Researcher: The target is a DUF3783 domain-containing protein from an unclassified Bacteroides, with this sequence: MKEVLLYNLNNEKGKRIREVCASLSVSCRDITPADYLETIGALAGIVGYPRRHTPAGPAFGEEMMIFCDFNSDDIYNFLSRSKAAGIAPVHLKAALTPHNVQWNSLQIREELLKEHAAMNGGSAK

The starting design is a 65-residue minibinder: NSIESMLDIFDDDELLLLYQIFSVNSGTKEEARKLVKALEERAEKEDNEVYQKVAEKIKEKYGID

Predicted starting complex, target first:
């Protein structure tokens, strides 16, 4: 099932993003610190990745999105509609992959921050 | 959706997302060659290292010289 996991977007910007998801018939939901230590596979409801009922993970400030079961056309459609609607970019974006399905939200965030630092010549900000 | 259309809207962090998605969707070697060509042409034109880095990752995955 195509779904977008939303982090730190329980606000007006997130409402706009959820409207884009609805226009594309894509599910979306907000992930809170209570779920940060669950695997992304568990959060996405993938067979073989049961919820482990982990304790809450530490909160973080960055907006983030994780695209589950998206192909390249799905990403293009989502991004083009978001940009057309004037929604400011969410800089931490990842696709769920066989490599990261066992990761939790904090591990995804760390990897994205590392990739952003490397891409920008070592300056994330 | 053409490769050029995707590249026209993607910023640097979205180029990394493009690689992740392409890898998941098991694109063909032919599709990978087209994407690499487009990325390398933009890397040269725009002097943007991210295009070249993404192109190299795809070349490694699909065995493209």
């Amino acid at each position: 099932m195509k779904e977008v996991l939303l982090y730190n977007l329980n606000n007006e910007k997130g409402k706009r993003i959820r409207e884009v998801c609805a226009s594309l018939s894509v599910s979306c939901r907000d992930i809170t610190p209570a779920d940060y230590l669950e695997t992304i596979g568990a959060l996405a409801g993938i067979v073989g990745y049961p919820r482990r009922h982990t304790p809450a993970g530490p909160a973080f400030g960055e907006e983030m999105m994780i695209f589950c079961d998206f192909n390249s056309d799905d990403i293009y459609n989502f991004l083009s509609r978001s940009k057309a609607a004037g929604i400011a970019p969410v800089h931490l974006k990842a696709a769920l992959t066989p490599h990261n399905v066992q990761w939790n939200s904090l591990q995804i965030r760390e990897e994205l921050l590392k990739e952003h630092a490397a891409m920008n010549g070592g300056s994330a900000k | 959706n053409s490769i050029e259309s995707m590249l026209d809207i993607f910023d640097d962090d979205e180029l990394l997302l493009l690689y992740q998605i392409f890898s998941v969707n098991s694109g063909t070697k032919e599709e990978a060659r087209k994407l690499v060509k487009a990325l390398e042409e933009r890397a040269e034109k725009e002097d943007n290292e991210v295009y070249q880095k993404v192109a190299e990752k795809i070349k490694e995955k699909y065995g493209i010289d």

How does it sit on the target?

Modeller: It has no reliably predicted placement, so its contacts are unknown. All structures and outcomes here come from computed models of the interface, not from measurements. Each variant is built on the baseline, the best design so far, and compared with it.

Researcher: Weaker or stronger: the binder with F10R and E14Y?

Modeller: Weaker, by prediction. The binder's loop residue F10 trades an aromatic ring for a positive charge, while E14 in helix 2 trades a negative charge for a ring. Neither design docks convincingly, and the loss can't be assigned to either mutation.

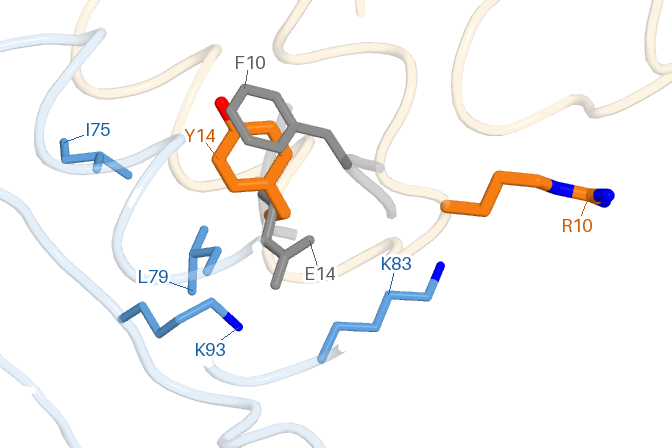
F10R and E14Y near target I75, L79, K83 and K93, with old side chains gray, new ones orange and target residues blue. Dashes in these pictures mark polar contacts in a single prediction; a bond that most other predictions lack is treated as absent in the text.

Researcher: Do S5M and E14L give the target a stronger partner than the baseline?

Modeller: No, a weaker one is predicted. Both replace polar side chains with hydrophobic ones, in helices 1 and 2 respectively. Such groups generally help when they are buried, but the pose remains too uncertain to show whether these are.

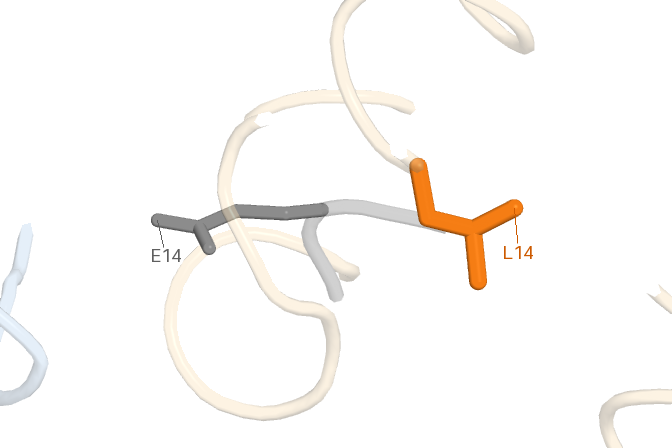
E14L, with the old binder laid onto the new pose and no target residue close enough to draw.

Researcher: Do Q20M and K53E strengthen binding?

Modeller: No, modelled binding gets weaker. Q20M removes a hydrogen-bonding amide from the binder's helix 2, and K53E reverses a charge in helix 4. With no dependable pose, the two effects can't be told apart.

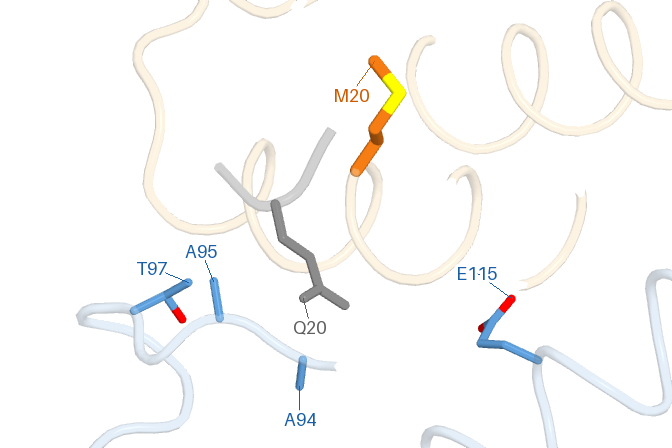
Q20M near target A94, A95, T97 and E115.

Researcher: Evaluate D13N with E14Q against the baseline.

Modeller: It probably underperforms. Two neighbouring acids in helix 2 become amides, keeping their shapes but losing their charges. That suggests at least one of the charges is useful, although there are no trustworthy contacts to confirm it.

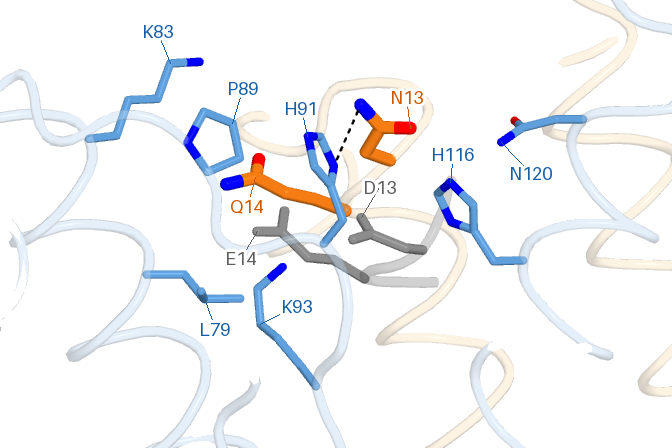
D13N and E14Q near target L79, K83, P89, H91, K93, H116 and N120.

Researcher: Does the D12F variant enhance binding?

Modeller: No, it reduces predicted binding. A small acid at the start of the binder's helix 2 gives way to a bulky hydrophobic ring. The placement is unresolved with either residue.

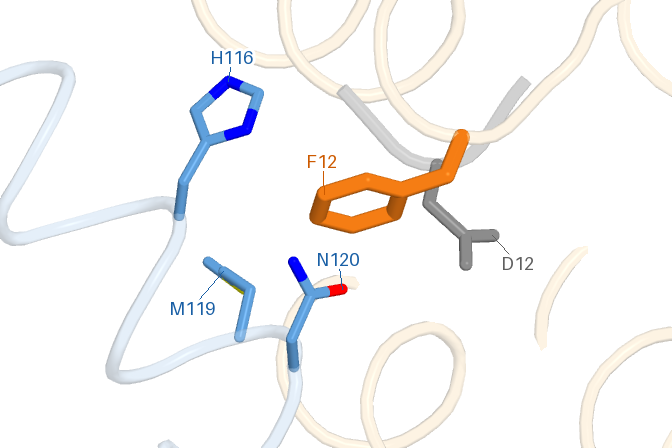
D12F near target H116, M119 and N120.

Researcher: Does D12Y reduce binding?

Modeller: Yes, it is predicted to, and again no clear pose emerges. Tyrosine's hydroxyl doesn't rescue the ring. Since both aromatics lose, this position may prefer something small and polar, as the first turn of a helix often does.

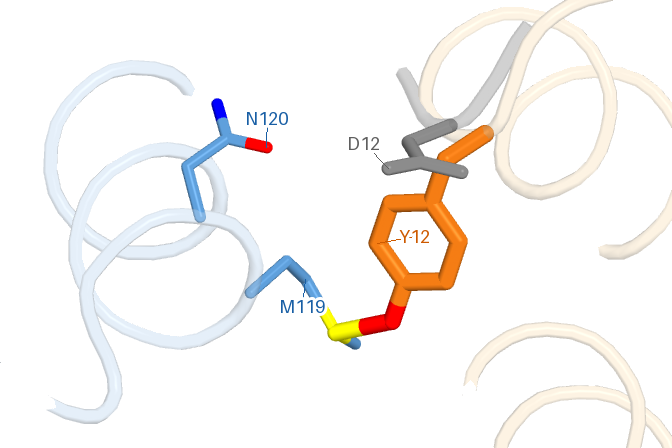
D12Y near target M119 and N120.

Researcher: Is the binder weaker or stronger with Q20I?

Modeller: Weaker in the model. Isoleucine is branched close to the backbone and has no side-chain hydrogen bonds to offer. Losing the amide in helix 2 could be the cost, which would also fit the variant containing Q20M, but the docking is too doubtful to say.

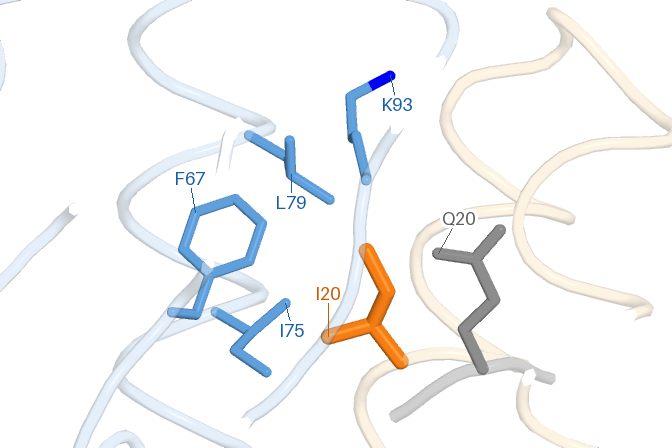
Q20I near target F67, I75, L79 and K93, with the old binder laid onto the new pose.

Researcher: Does S5L make a stronger partner for the target?

Modeller: No, a roughly equivalent one is expected. Leucine adds hydrophobic bulk to helix 1 and generally suits a helix better than serine, yet the binder still finds no definite position.

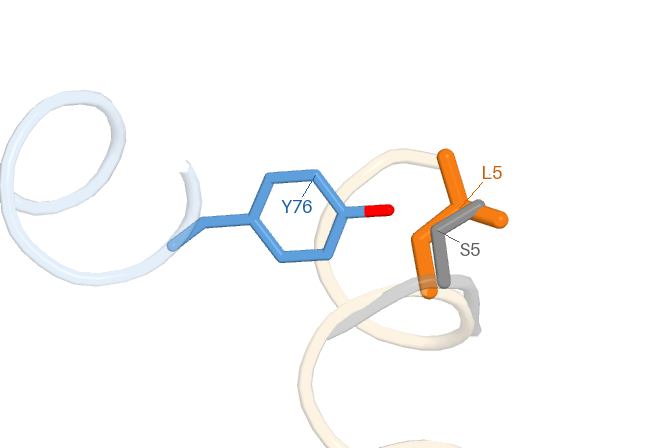
S5L near target Y76.

Researcher: Does L17F strengthen binding?

Modeller: No, computed binding gets weaker. This helix 2 position stays hydrophobic but becomes larger and more rigid. The ring may fit less well, though neither design has a pose firm enough to show that.

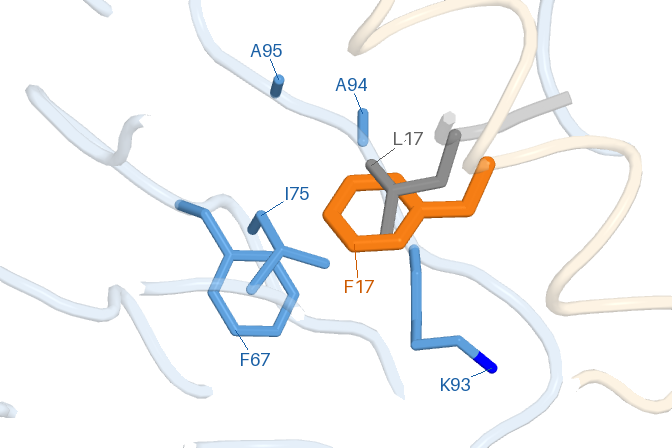
L17F near target F67, I75, K93, A94 and A95.

Researcher: How does L16F compare with the baseline?

Modeller: It probably outperforms it. The binder now has a credible pose, with F16 on helix 2 lying against the target's helical residue E115. Glutamate has a nonpolar stretch below its charged tip, and a broad ring may cover that better than leucine does. L16F joins the baseline.

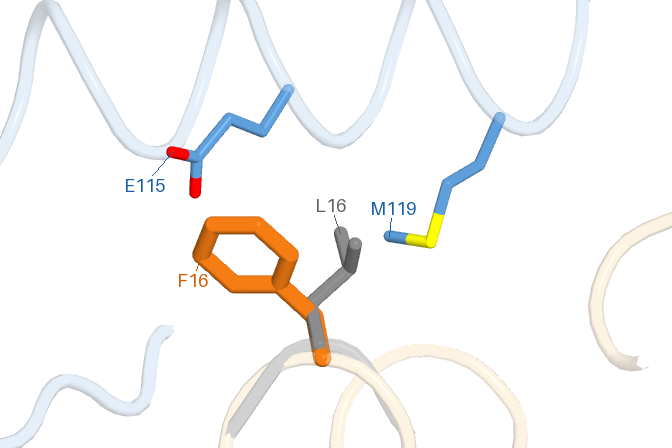
L16F near target E115 and M119.

Researcher: Does the F10N variant enhance binding?

Modeller: No, it greatly reduces predicted binding. In the baseline, F10 reaches from the binder's loop to rest on I75, Y76 and L79, a hydrophobic patch on a target helix. With asparagine, the pose becomes uncertain again. A small polar amide is presumably a poor cover for that patch.

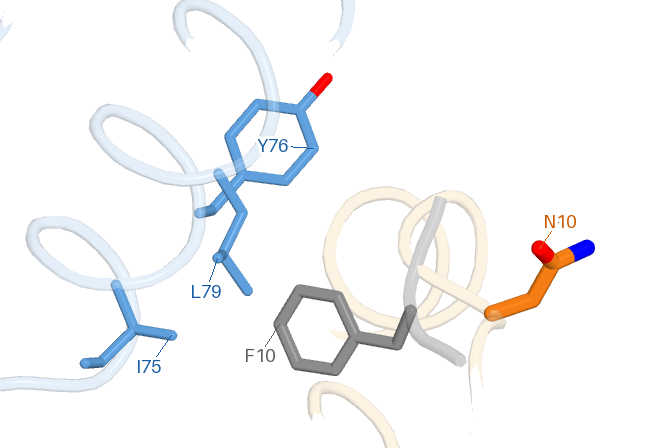
F10N near target I75, Y76 and L79, with the variant laid onto the earlier design's pose.

Researcher: Does K53L reduce binding?

Modeller: No, binding holds in the model. The binder's K53, in helix 4, hydrogen-bonds to the backbone of target M119, whereas leucine only grazes target A118. That bond therefore seems dispensable. With no gain, the baseline keeps lysine.

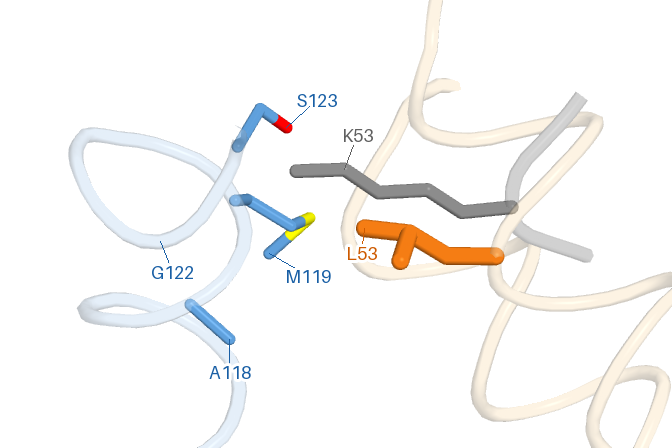
K53L near target A118, M119, G122 and S123.

Researcher: Weaker or stronger with D13I and E14R?

Modeller: Far weaker, by prediction. The binder's D13 leans on target H91 and forms a salt bridge with K93. Its E14 lies against target L79 and K93 and pairs with both K83 and K93. The variant removes one acid, turns the other positive, and no longer docks reliably. The target's lysines probably want acidic partners, which fits the earlier losses involving these positions, though neither was ever mutated alone.

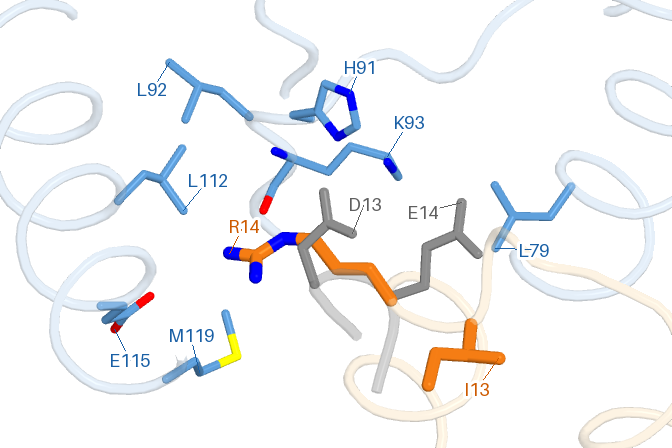
D13I and E14R near target L79, H91, L92, K93, L112, E115 and M119, with the variant laid onto the earlier design's pose.

Researcher: Does F10D give the target a stronger partner?

Modeller: No, a much weaker one is predicted. The ring that covers target I75, Y76 and L79 is gone, and so is the well-defined pose. Burying a charge against hydrophobic residues is costly. Together with F10N and the variant containing F10R, this suggests the loop needs a nonpolar anchor.

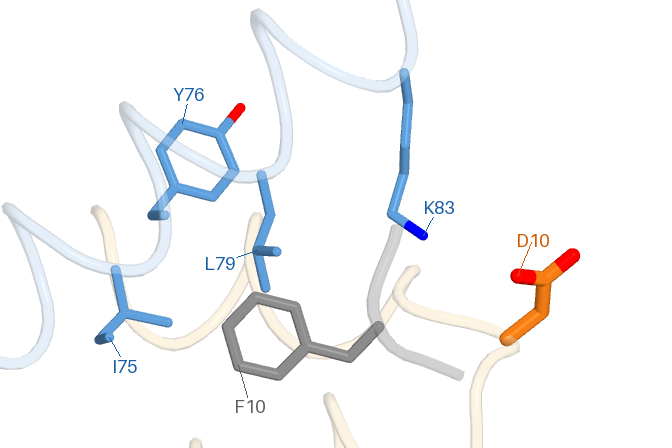
F10D near target I75, Y76, L79 and K83, with the variant laid onto the earlier design's pose.

Researcher: Do D12N and V50A strengthen binding?

Modeller: Yes, they strengthen modelled binding greatly. The binder's D12 brushes target M119, and N12 instead brushes N120. In helix 4, both valine and alanine at position 50 rest on M119.

More changes elsewhere. The binder's F16 gains contact with target E111 and L112, and Q20 with T97, while K53 loses its hydrogen bond to the M119 backbone. A smaller residue at 50 may let the binder settle closer, or neutralising position 12 while keeping it small and polar may help. Neither mutation can take the credit alone, and both enter the baseline.

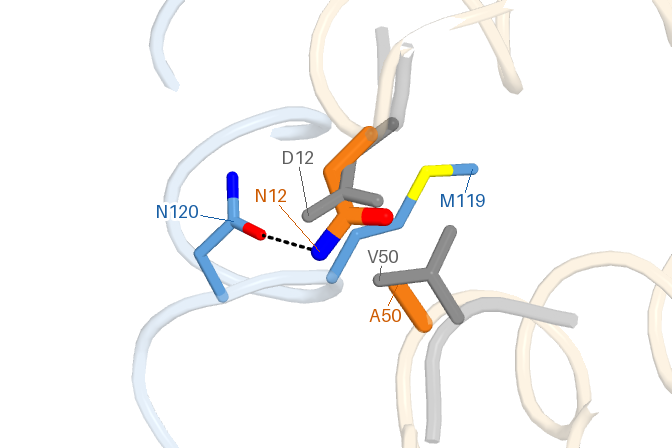
D12N and V50A near target M119 and N120.

Researcher: Evaluate S5E against the baseline.

Modeller: It probably outperforms it. Serine and glutamate at this helix 1 position both make only glancing contact with target Y76, so the contacts don't explain the gain. Glutamate near the start of a helix can stabilise it, which might give it an advantage that leucine lacked, but that is conjecture. S5E is carried forward.

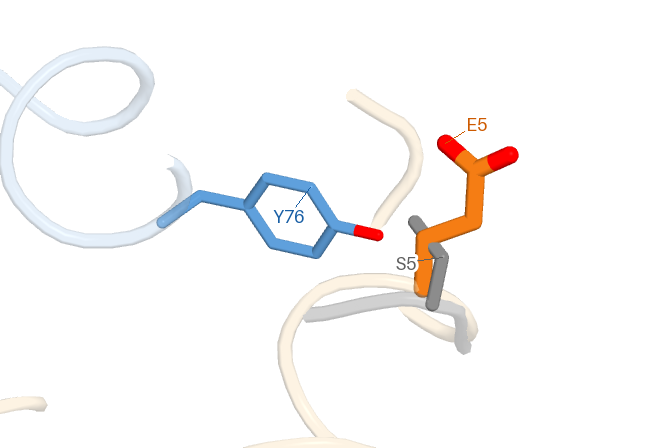
S5E near target Y76.

Researcher: Does the F16A variant enhance binding?

Modeller: No, it reduces computed binding. The binder's F16 spans E111, L112, E115 and M119 along a target helix, while alanine just reaches E115. A new contact between binder I21 and target N71 doesn't make up the difference. Phenylalanine is favoured over both leucine and alanine, so the broad surface is probably what counts.

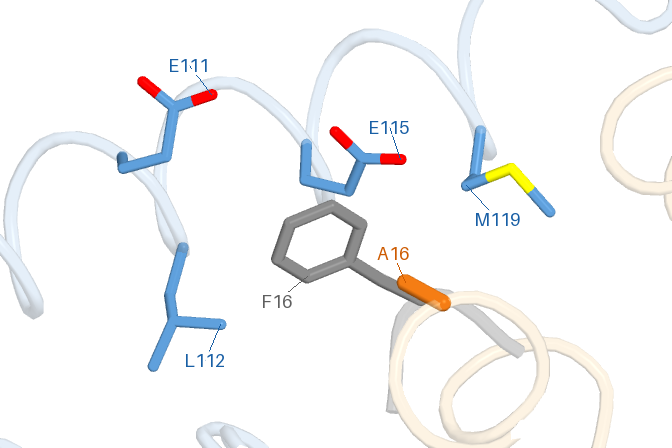
F16A near target E111, L112, E115 and M119.

Researcher: Does I58L reduce binding?

Modeller: No, predicted binding holds. Neither residue at this helix 4 position makes a consistent contact with the target, and the two are similar in size and hydrophobicity. The baseline keeps isoleucine.

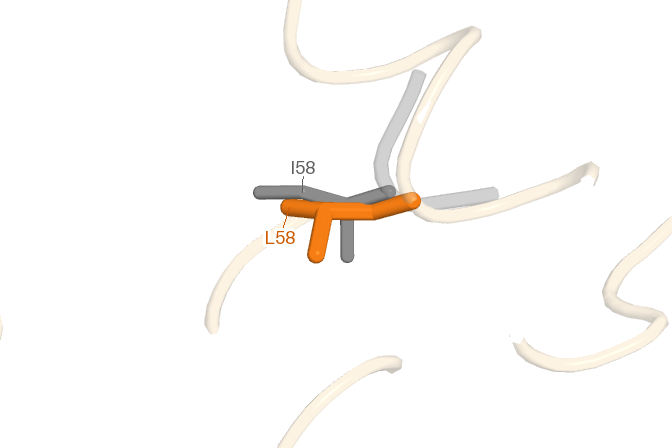
I58L, with no target residue close enough to draw.

Researcher: Which design comes out best overall?

Modeller: The one carrying S5E, D12N, L16F and V50A. It is predicted to bind far better than the start, with a confidently modelled interface. Its sequence is: NSIEEMLDIFDNDELFLLYQIFSVNSGTKEEARKLVKALEERAEKEDNEAYQKVAEKIKEKYGID

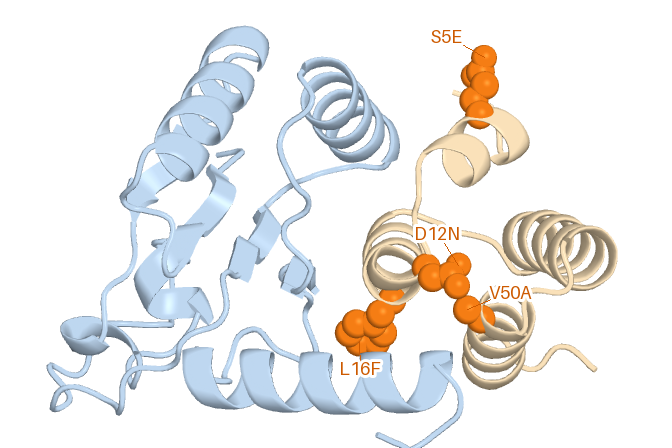
The whole final complex, with the target pale blue, the binder pale orange and side chains that differ from the start as orange spheres.

Researcher: What does this target want from a binder?

Modeller: The predictions favour hydrophobic cover on two target helices and the strands beside them. On one helix, binder F10 covers I75 and L79, joined by M6 and I9 around Y76. On the other, a large ring at binder position 16 spans E111, L112, E115 and M119. Binder L17 lies on the strand residues F67, K93, A94 and A95, and I21 on F70, S72, I75 and A95. Binder helix 4 also presses on M119, where alanine at 50 is favoured in combination with asparagine at 12.

Polar groups complete the modelled interface. Binder D11 pairs with target K83, E14 with K83 and K93, and K57 with E115. Binder D13 hydrogen-bonds to H91, and Q20 and N25 to the backbones of A95 and F70. Of these, only positions 13, 14 and 20 were varied, and they appear to prefer their original acids and amide. Glutamate is favoured at 5, for unclear reasons.

The predictions argue against polar or charged residues at binder position 10, rings at 12 or 17, a small side chain at 16, a hydrophobic one at 20, and stripping the negative charge from 13 and 14, which face the target's basic patch.